# Antibody contacts on a Methylobacterium DUF6894 protein

A histidine on a target loop sits where the antibody's heavy and light chains meet, ringed by side chains from both. The target is a DUF6894 domain-containing protein from Methylobacterium, and the binder is an antibody Fv.

Target sequence: MPTRLYRFHCTDGHDLVADLRGKRLPTVALVRMHAERVALKLMRGGGKLDWSAWQVDVYDATGRPVTSKPFTDLLR

Starting design: VH: QVQLQQPGAELVKPGTSMKLSCKASGYTSTTAYVHWVKQRPGQGLEWIGMIRPDYGRTKYNENFKSKATLTVDKSSSTAYMQFSSLTSEDSAVYYCVRVEIPPPNEEKPKRYWGQGTTLTVSS VL: DIVLTQSPASLAVSLGQRATISCRASESVLNPFFNALHWYQQKPGQPPKLLIFRASNLESGIPVRFSGSGSRTDFTLTINPVEADDVATYYCHQTRSFPSTFGSGTKLEIK

Computed backbone of the complex, before any changes:
């Protein structure tokens, strides 16, 4: 399967943690799994924050939105 | 260019409820948040809350949860802040602020402020 | 809530001189990614205008005579040289913790 470049930005509504490098993935299912991993990694490494407003916004190489995942979906 | 249109002034009586509007135009980003900020003379600036239009998700400053309700009308690109039971303490300038989450080749959000609505609550 | 205390409350500076405005946070505004502390300028009858974001980054279109420094709890906005167009009130704004909060403001005047 050909891979495509996706970028995984995280936001709390005030500001952005940008994913300028991105990740090449072959399927949308893997894109969704990677979005979860990005969110979990930030929450584990980010110390004590209120993550309730945070989410991952995923974009393809052309800048089109692909999927979004609230961090709270991953807390239960 | 992104523009936010707010009414310049509103005069209302205490005990009523009302909506303030914030109409966005000229944007190309589909991912954004709309924030609301209160400013009284001598009291500085207070963040009220935000709403993400595509999901309708909100986050409120606890001090404003009982006072304000944030909604959007996606078809008209208009955000609203509805007040419950107005008092003279609600007299202030209210700004809407659009924070756009950019496409992946940009590192920071873009922020656009409305000109503000001067709300006067007077008997 | 994180309280932001600005000093001084007002400041008079001669044209061409340096203005220094302080913002002190009651708690660190450093998140794992950046210092979530921003500086705004507001002129009468206008909305606030972003000058500096993430403590030290100059917003697009803002003159290089504006600069920001500091980290964690202590931050400084510097205007050098001060020009007549800089007469305004300046606010710091933290977005590390909800609710976001603004400083008390510093009014800059020309001497």
């Amino acid at each position: 399967m050909p891979t495509r470049l996706y970028r995984f930005h995280c936001t709390d509504g005030h500001d952005l943690v940008a994913d300028l490098r991105g990740k090449r993935l072959p399927t949308v299912a893997l894109v969704r799994m990677h979005a979860e991993r990005v969110a979990l990694k930030l929450m584990r490494g980010g110390g004590k924050l209120d993550w309730s407003a945070w989410q991952v916004d995923v974009y393809d190489a052309t800048g089109r939105p692909v999927t979004s995942k609230p961090f709270t979906d991953l807390l239960r | 260019q992104v523009q936010l249109q707010q009414p310049g002034a509103e005069l209302v009586k205490p005990g009523t409820s009302m909506k303030l509007s914030c109409k966005a135009s000229g944007y190309t980003s589909t991912t954004a948040y709309v924030h609301w900020v209160k400013q009284r003379p001598g009291q500085g600036l207070e963040w009220i809350g935000m709403i993400r239009p595509d999901y309708g998700r909100t986050k409120y400053n606890e001090n404003f949860k009982s006072k304000a309700t944030l909604t959007v009308d996606k078809s008209s690109s208009t955000a609203y802040m509805q007040f419950s039971s107005l008092t003279s303490e609600d007299s202030a300038v209210y700004y809407c602020v659009r924070v756009e989450i950019p496409p992946p080749n940009e590192e920071k959000p873009k922020r656009y402020w409305g000109q503000g609505t001067t709300l006067t609550v007077s008997s | 809530d994180i309280v932001l205390t600005q000093s001084p409350a007002s400041l008079a500076v001669s044209l061409g001189q340096r203005a220094t405005i302080s913002c002190r946070a009651s708690e660190s505004v450093l998140n794992p990614f950046f210092n979530a502390l921003h500086w705004y300028q507001q002129k009468p009858g206008q909305p606030p205008k972003l000058l500096i974001f993430r403590a030290s980054n100059l917003e697009s279109g803002i003159p290089v005579r504006f600069s920001g420094s500091g980290s964690r709890t202590d931050f400084t906005l510097t205007i050098n040289p001060v020009e007549a167009d800089d007469v305004a009130t300046y606010y710091c704004h933290q977005t590390r913790s909800f609710p976001s909060t603004f400083g008390s403001g510093t009014k800059l005047e020309i001497k």

All structures and outcomes here come from computation, not experiment. Numbering runs sequentially along each chain. Binder residues are marked heavy or light, and unmarked residues belong to the target.

## The histidine loop and neighbouring strands

Heavy Tyr33 rests on Thr11 and Gly13, heavy Arg52 bonds to Gln55 and Asp57, light Phe34 touches Asp15, and light Thr95 touches His14. Would a candidate with heavy Tyr33 to Phe, heavy Arg52 to Trp, light Phe34 to Tyr and light Thr95 to Val bind better or worse than the starting baseline?

Result: Neither; predicted binding is about the same, and the baseline stays. Tryptophan loses the Asp57 salt bridge but still bonds to Gln55 and reaches Ala53, which may compensate.

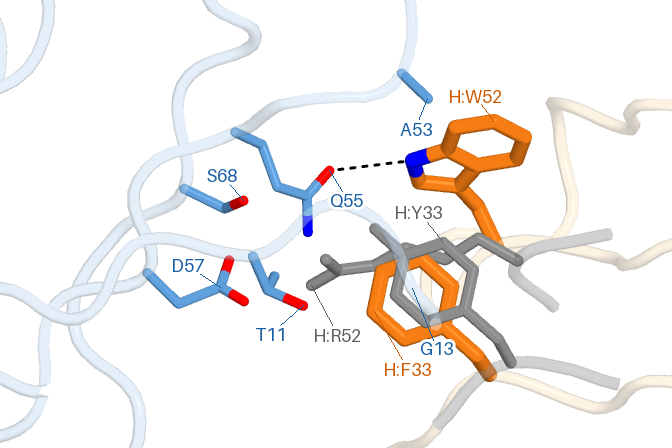
Heavy Tyr33 to Phe and heavy Arg52 to Trp, with old side chains gray, new ones orange, and target residues including Thr11 and Gln55 blue. These views use one predicted model apiece and draw its polar contacts as dashes; the discussion ignores those that don't recur across predictions.

Heavy His35, heavy Arg111 and light Arg54 hydrogen-bond to the backbones of Gly13, His14 and Leu16 respectively, while light Ser100 touches His14. Is binding impaired by heavy His35 to Leu, heavy Arg111 to Tyr, light Arg54 to Leu and light Ser100 to Arg?

Result: Yes, predicted binding is severely impaired. The complex cannot be modelled reliably, so blaming lost backbone bonds is only an inference.

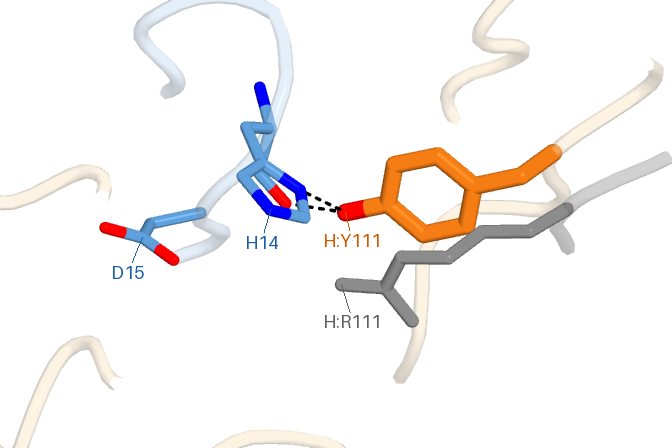
Heavy Arg111 to Tyr, with target His14 and Asp15.

Heavy Arg52 pairs with Asp57, heavy Ile101 touches Thr11, heavy Pro104 lies against Arg7, Tyr59 and Gly63, and light Arg96 meets Leu49. Are heavy Arg52 to His, heavy Ile101 to Phe, heavy Pro104 to Asp and light Arg96 to Gln bad news for binding?

Result: Yes, modelled binding suffers. Phenylalanine spreads across the histidine loop, but the other three positions lose most of their contact, probably outweighing that gain.

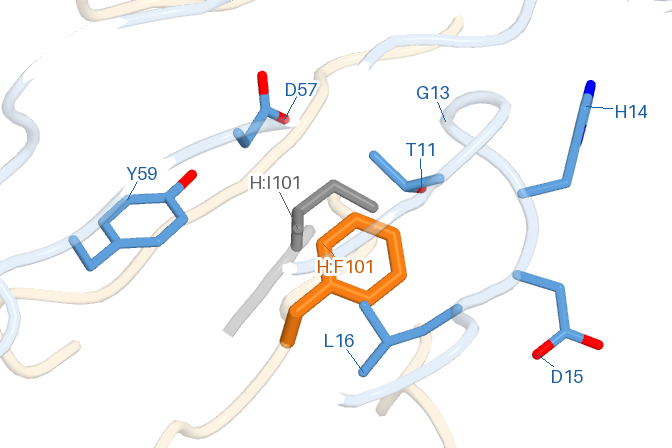
Heavy Ile101 to Phe, with target Thr11, His14 and Leu16.

## The hydrophobic patch and the light chain

Light Phe33 nestles among Val17, Leu42 and Trp54, and light Ser100 touches His14. Do light Phe33 to Ser and light Ser100 to Thr weaken binding?

Result: Yes, they are predicted to. Threonine keeps touching His14, though heavy Trp47 no longer does. Serine only grazes Val17, likely leaving the hydrophobic patch poorly covered.

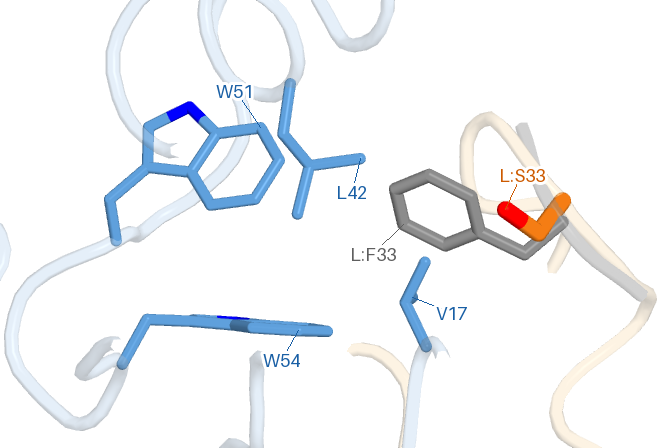
Light Phe33 to Ser, with target Val17, Leu42 and Trp54.

Heavy Tyr55 hydrogen-bonds to Ser68, and light Pro32 rests on Gly46 and Leu49. Do heavy Tyr55 to Glu and light Pro32 to Ile leave binding intact?

Result: Yes, computed binding is essentially untouched, and neither is kept. Glutamate bonds to Gln55 and Ser68 while isoleucine covers Leu42, Gly45 and Gly46, apparently an even trade.

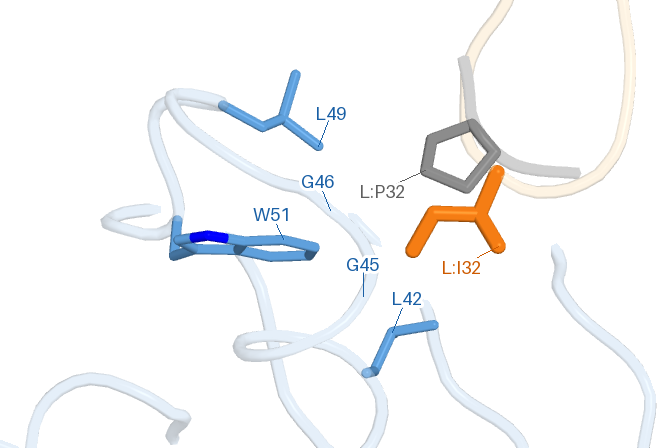
Light Pro32 to Ile, with target Leu42, Gly45 and Gly46.

Light Phe98 contacts Asp12, His14 and Ala53, and light Ser100 also borders His14. Would a candidate with light Phe98 to Tyr and light Ser100 to Arg bind better or worse than the baseline?

Result: Worse, by prediction. Tyrosine bonds to the Asp12 backbone and arginine forms a salt bridge with that residue. Both positions and heavy Trp47 lose their packing on His14, which probably matters more.

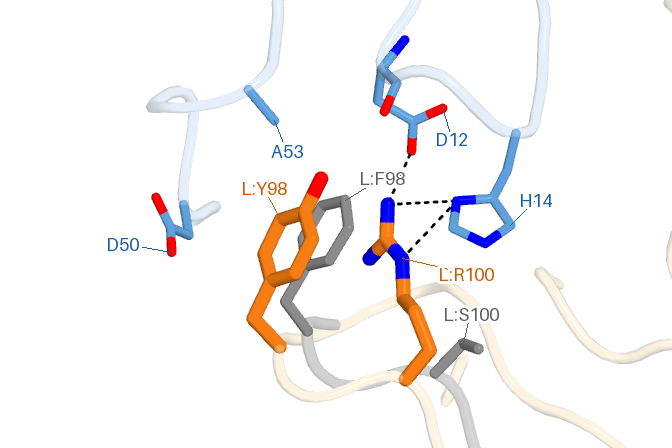
Light Phe98 to Tyr and light Ser100 to Arg, with target Asp12 and His14.

## Around Gly13, His14 and Asp15

Heavy His35 holds the Gly13 backbone and touches His14, while light Arg54 bonds to Asp15 and the Leu16 backbone. How do heavy His35 to Thr and light Arg54 to Val change affinity?

Result: They sharply lower predicted affinity. Neither replacement keeps a stable contact, presumably because both are too short to reach the loop.

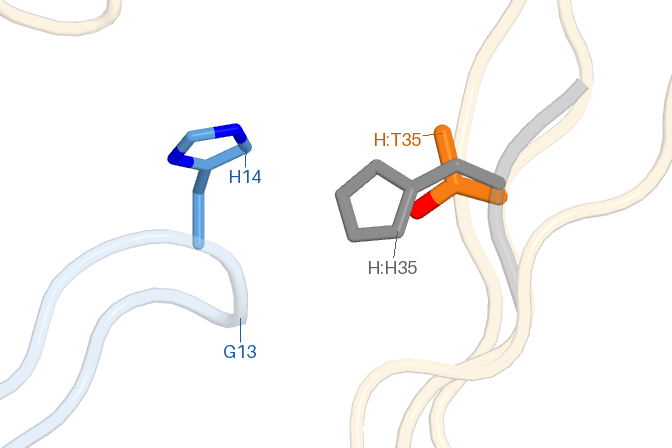
Heavy His35 to Thr, with target Gly13 and His14.

Light Pro32 and light Phe33 cover the hydrophobic patch, while light His38 and light His93 only brush Asp15 and His14. Is binding impaired by light Pro32 to Ser, light Phe33 to Val, light His38 to Arg and light His93 to Tyr?

Result: No, modelled binding is preserved, and the baseline stands. Valine retains only Val17, but serine bonds to the Leu42 backbone, and arginine to Asp15 and the His14 backbone. These bonds may offset the lost ring.

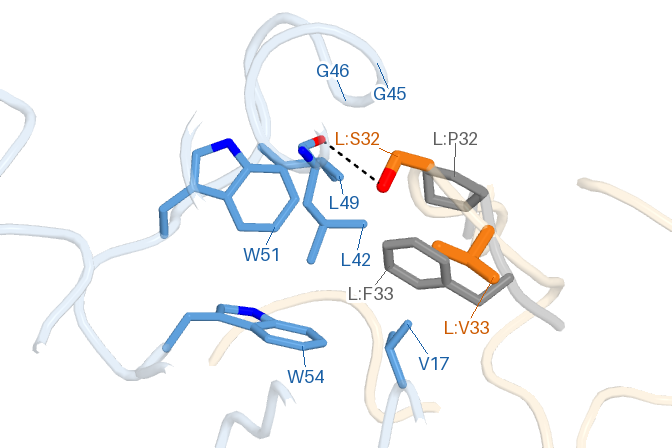
Light Pro32 to Ser and light Phe33 to Val, with target Val17 and Leu42.

Heavy Tyr55 bonds to Ser68, and heavy Pro109 touches only Asp15. Are heavy Tyr55 to Gln and heavy Pro109 to Leu bad news for binding?

Result: No, good news: predicted binding rises, and this candidate becomes the baseline. Leucine spans His14, Asp15 and Leu16, and glutamine bonds to target Gln55 and Ser68. Glutamate makes those bonds in an earlier candidate without a net gain, so leucine's wider coverage is the likelier cause, though neither substitution is isolated.

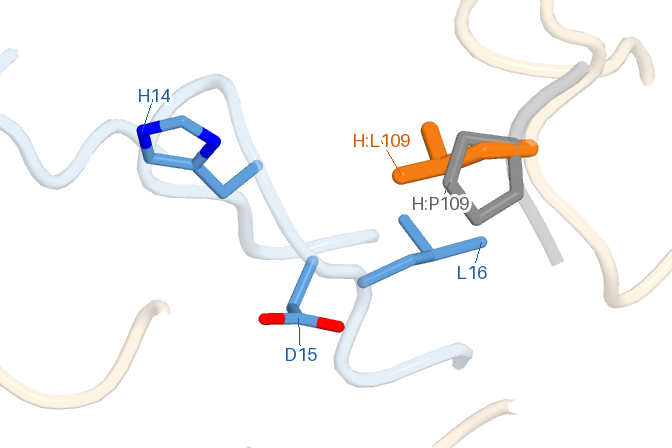
Heavy Pro109 to Leu, with target His14, Asp15 and Leu16.

Heavy Tyr33 covers Thr11 and Gly13, and heavy Leu109 now spans His14 through Leu16. Do heavy Tyr33 to Gly and heavy Leu109 to Ile weaken binding?

Result: Yes, in the model they do. Glycine scarcely reaches Gly13, and isoleucine, which branches nearer the backbone, misses His14. Either gap could explain the drop.

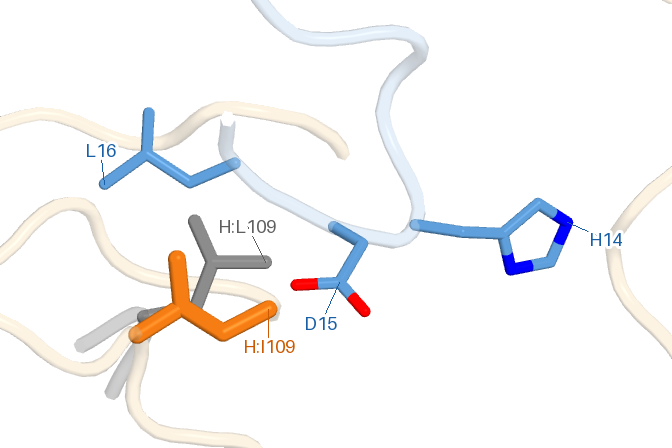
Heavy Leu109 to Ile, with target His14, Asp15 and Leu16.

Heavy Tyr33 lies over Thr11 and Gly13, heavy Arg57 touches Pro70, and light Asn31 and light Arg96 contact Leu49. Do heavy Tyr33 to Gln, heavy Arg57 to Lys, light Asn31 to Gln and light Arg96 to Thr leave binding intact?

Result: No, they greatly impair predicted binding. Heavy Gln33 bonds to the Gly13 backbone, seemingly a poor exchange for ring packing, and the lysine and threonine make only glancing contact.

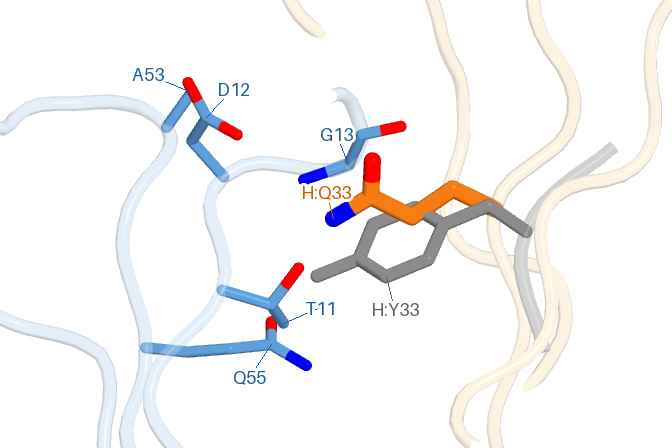
Heavy Tyr33 to Gln, with target Thr11 and Gly13.

Heavy Tyr33 meets the loop at Thr11 and Gly13, and light Phe98 at Asp12 and His14. How do heavy Tyr33 to Trp and light Phe98 to Leu change affinity?

Result: They leave expected affinity about unchanged and are not kept. Leucine only skims His14 and Ala53, while tryptophan still covers Thr11 and Gly13. A flat ring may suit this spot because glycine leaves the backbone exposed.

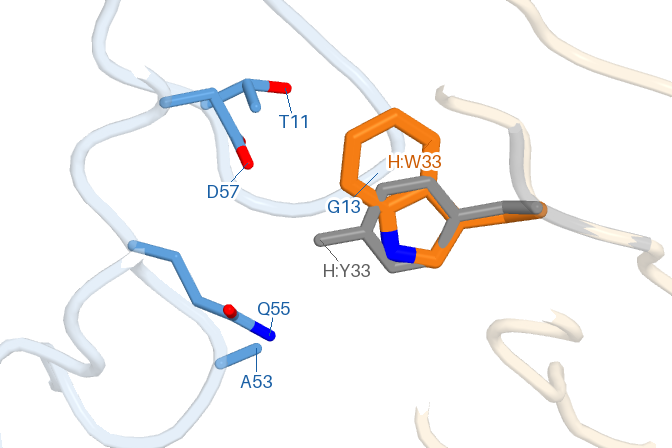
Heavy Tyr33 to Trp, with target Thr11 and Gly13.

## The rim of the site

Heavy Lys59 bonds to Ser52, heavy Pro104 touches Arg7 and Gly63, heavy Glu107 rests on Leu20, and light Ala36 grazes Asp15. Would a candidate with heavy Lys59 to Arg, heavy Pro104 to Gly, heavy Glu107 to Asp and light Ala36 to Ser bind better or worse than the baseline?

Result: Better, by prediction, and all four enter the baseline. Arginine adds a salt bridge to Asp50, serine bonds to Asp15, and aspartate stays on Leu20. The backbones of heavy Gly104 and heavy Pro102 bond to His9, perhaps because glycine lets their loop relax. No single substitution can take the credit.

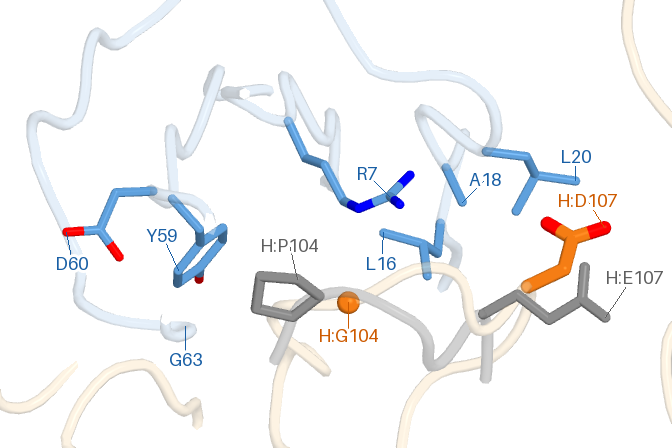
Heavy Pro104 to Gly and heavy Glu107 to Asp, with target Arg7, Leu20 and Gly63.

Heavy Arg59 bonds to Asp50 and Ser52, and heavy Asn105 touches Leu20. Is binding impaired by heavy Arg59 to Lys and heavy Asn105 to Asp?

Result: No, computed binding is preserved, and the baseline stays. Both replacements make only faint contact, so the contacts do not explain the tie. The Asp50 salt bridge may be dispensable.

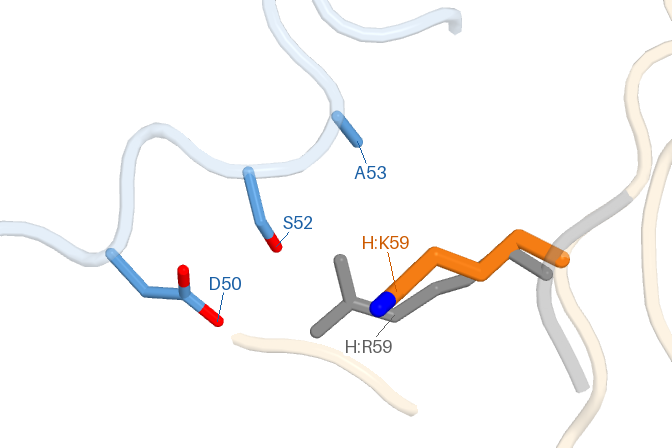
Heavy Arg59 to Lys, with target Asp50 and Ser52.

Heavy Arg57 leans on Pro70, and light Phe33 now contacts Val17, Leu42 and Trp51. Are heavy Arg57 to Asn and light Phe33 to Trp bad news for binding?

Result: No, the prediction is neutral, and neither is kept. Tryptophan adds Leu49 and Trp54 while asparagine leaves Pro70. The effects may cancel, or phenylalanine may already cover enough.

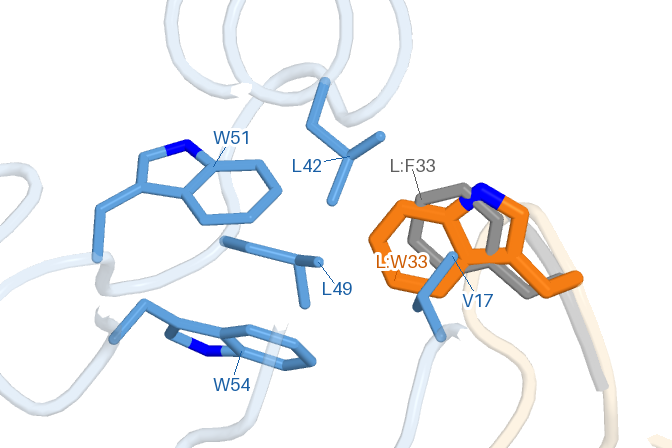
Light Phe33 to Trp, with target Val17, Leu49 and Trp54.

## The heavy chain over Thr11 and Gly13

Heavy His35 holds Gly13 and His14, heavy Arg57 touches Pro70, heavy Asn105 meets Leu20, and light Ser100 borders His14. Do heavy His35 to Gln, heavy Arg57 to Thr, heavy Asn105 to Glu and light Ser100 to Leu weaken binding?

Result: Yes, predicted binding falls steeply, even though glutamate pairs with Arg7 and leucine touches His14. Glutamine keeps the Gly13 bond but loses the His14 packing, suggesting that the histidine ring itself matters.

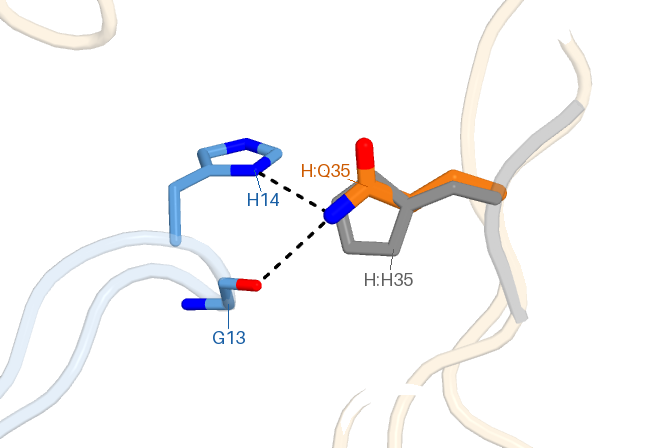
Heavy His35 to Gln, with target Gly13 and His14.

Heavy Tyr33 and light Phe98 flank the histidine loop, heavy Arg59 pairs with Asp50, and heavy Ile101 covers His9, Thr11, Asp57 and Tyr59. Do heavy Tyr33 to Gln, heavy Arg59 to Asp, heavy Ile101 to Leu and light Phe98 to Val leave binding intact?

Result: No, modelled binding is badly impaired. Glutamine and leucine both lose Thr11, valine makes no lasting contact, and aspartate cannot pair with the like-charged Asp50. These losses probably add up.

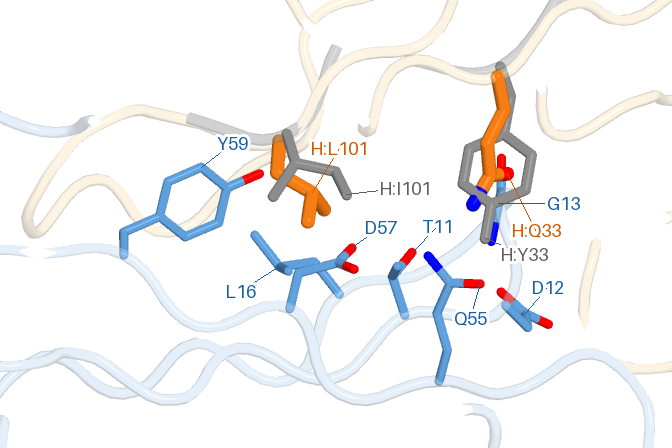
Heavy Ile101 to Leu and heavy Tyr33 to Gln, with target Thr11, Gly13 and Tyr59.

## The whole interface

The best design by prediction carries heavy Tyr55 to Gln, heavy Lys59 to Arg, heavy Pro104 to Gly, heavy Glu107 to Asp, heavy Pro109 to Leu and light Ala36 to Ser.

Final design: VH: QVQLQQPGAELVKPGTSMKLSCKASGYTSTTAYVHWVKQRPGQGLEWIGMIRPDQGRTRYNENFKSKATLTVDKSSSTAYMQFSSLTSEDSAVYYCVRVEIPPGNEDKLKRYWGQGTTLTVSS VL: DIVLTQSPASLAVSLGQRATISCRASESVLNPFFNSLHWYQQKPGQPPKLLIFRASNLESGIPVRFSGSGSRTDFTLTINPVEADDVATYYCHQTRSFPSTFGSGTKLEIK

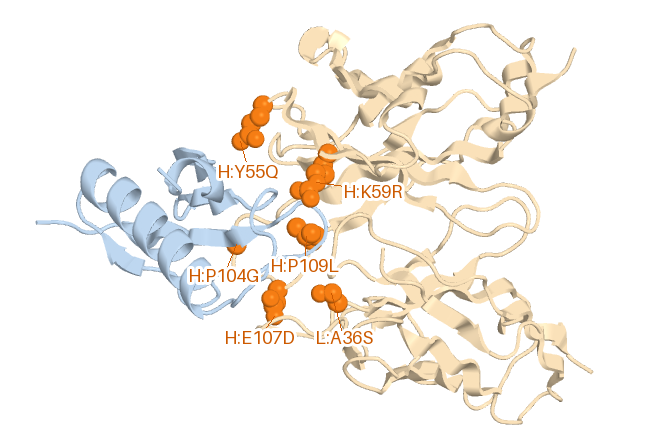
The final complex, with the target pale blue, the binder pale orange, and side chains that differ from the start as orange spheres.

Substitutions always come in groups here, so lessons about single positions are inferences. Above all, the predictions favor enclosing His14 and hydrogen-bonding to the backbone around it, using heavy His35, heavy Trp47, heavy Leu109, heavy Arg111 and light Arg54. Every candidate that replaces heavy His35 fares far worse.

They also favor an aromatic ring at heavy 33, a hydrophobic side chain at light 33 and the small serine at light 100. Flexible glycine at heavy 104 and hydrogen-bonding side chains at heavy 55 and light 36 accompany the predicted gains. The predictions disfavor glycine or glutamine at heavy 33, shortening the side chains that hold the loop's backbone, and giving up packing on His14 for a new salt bridge.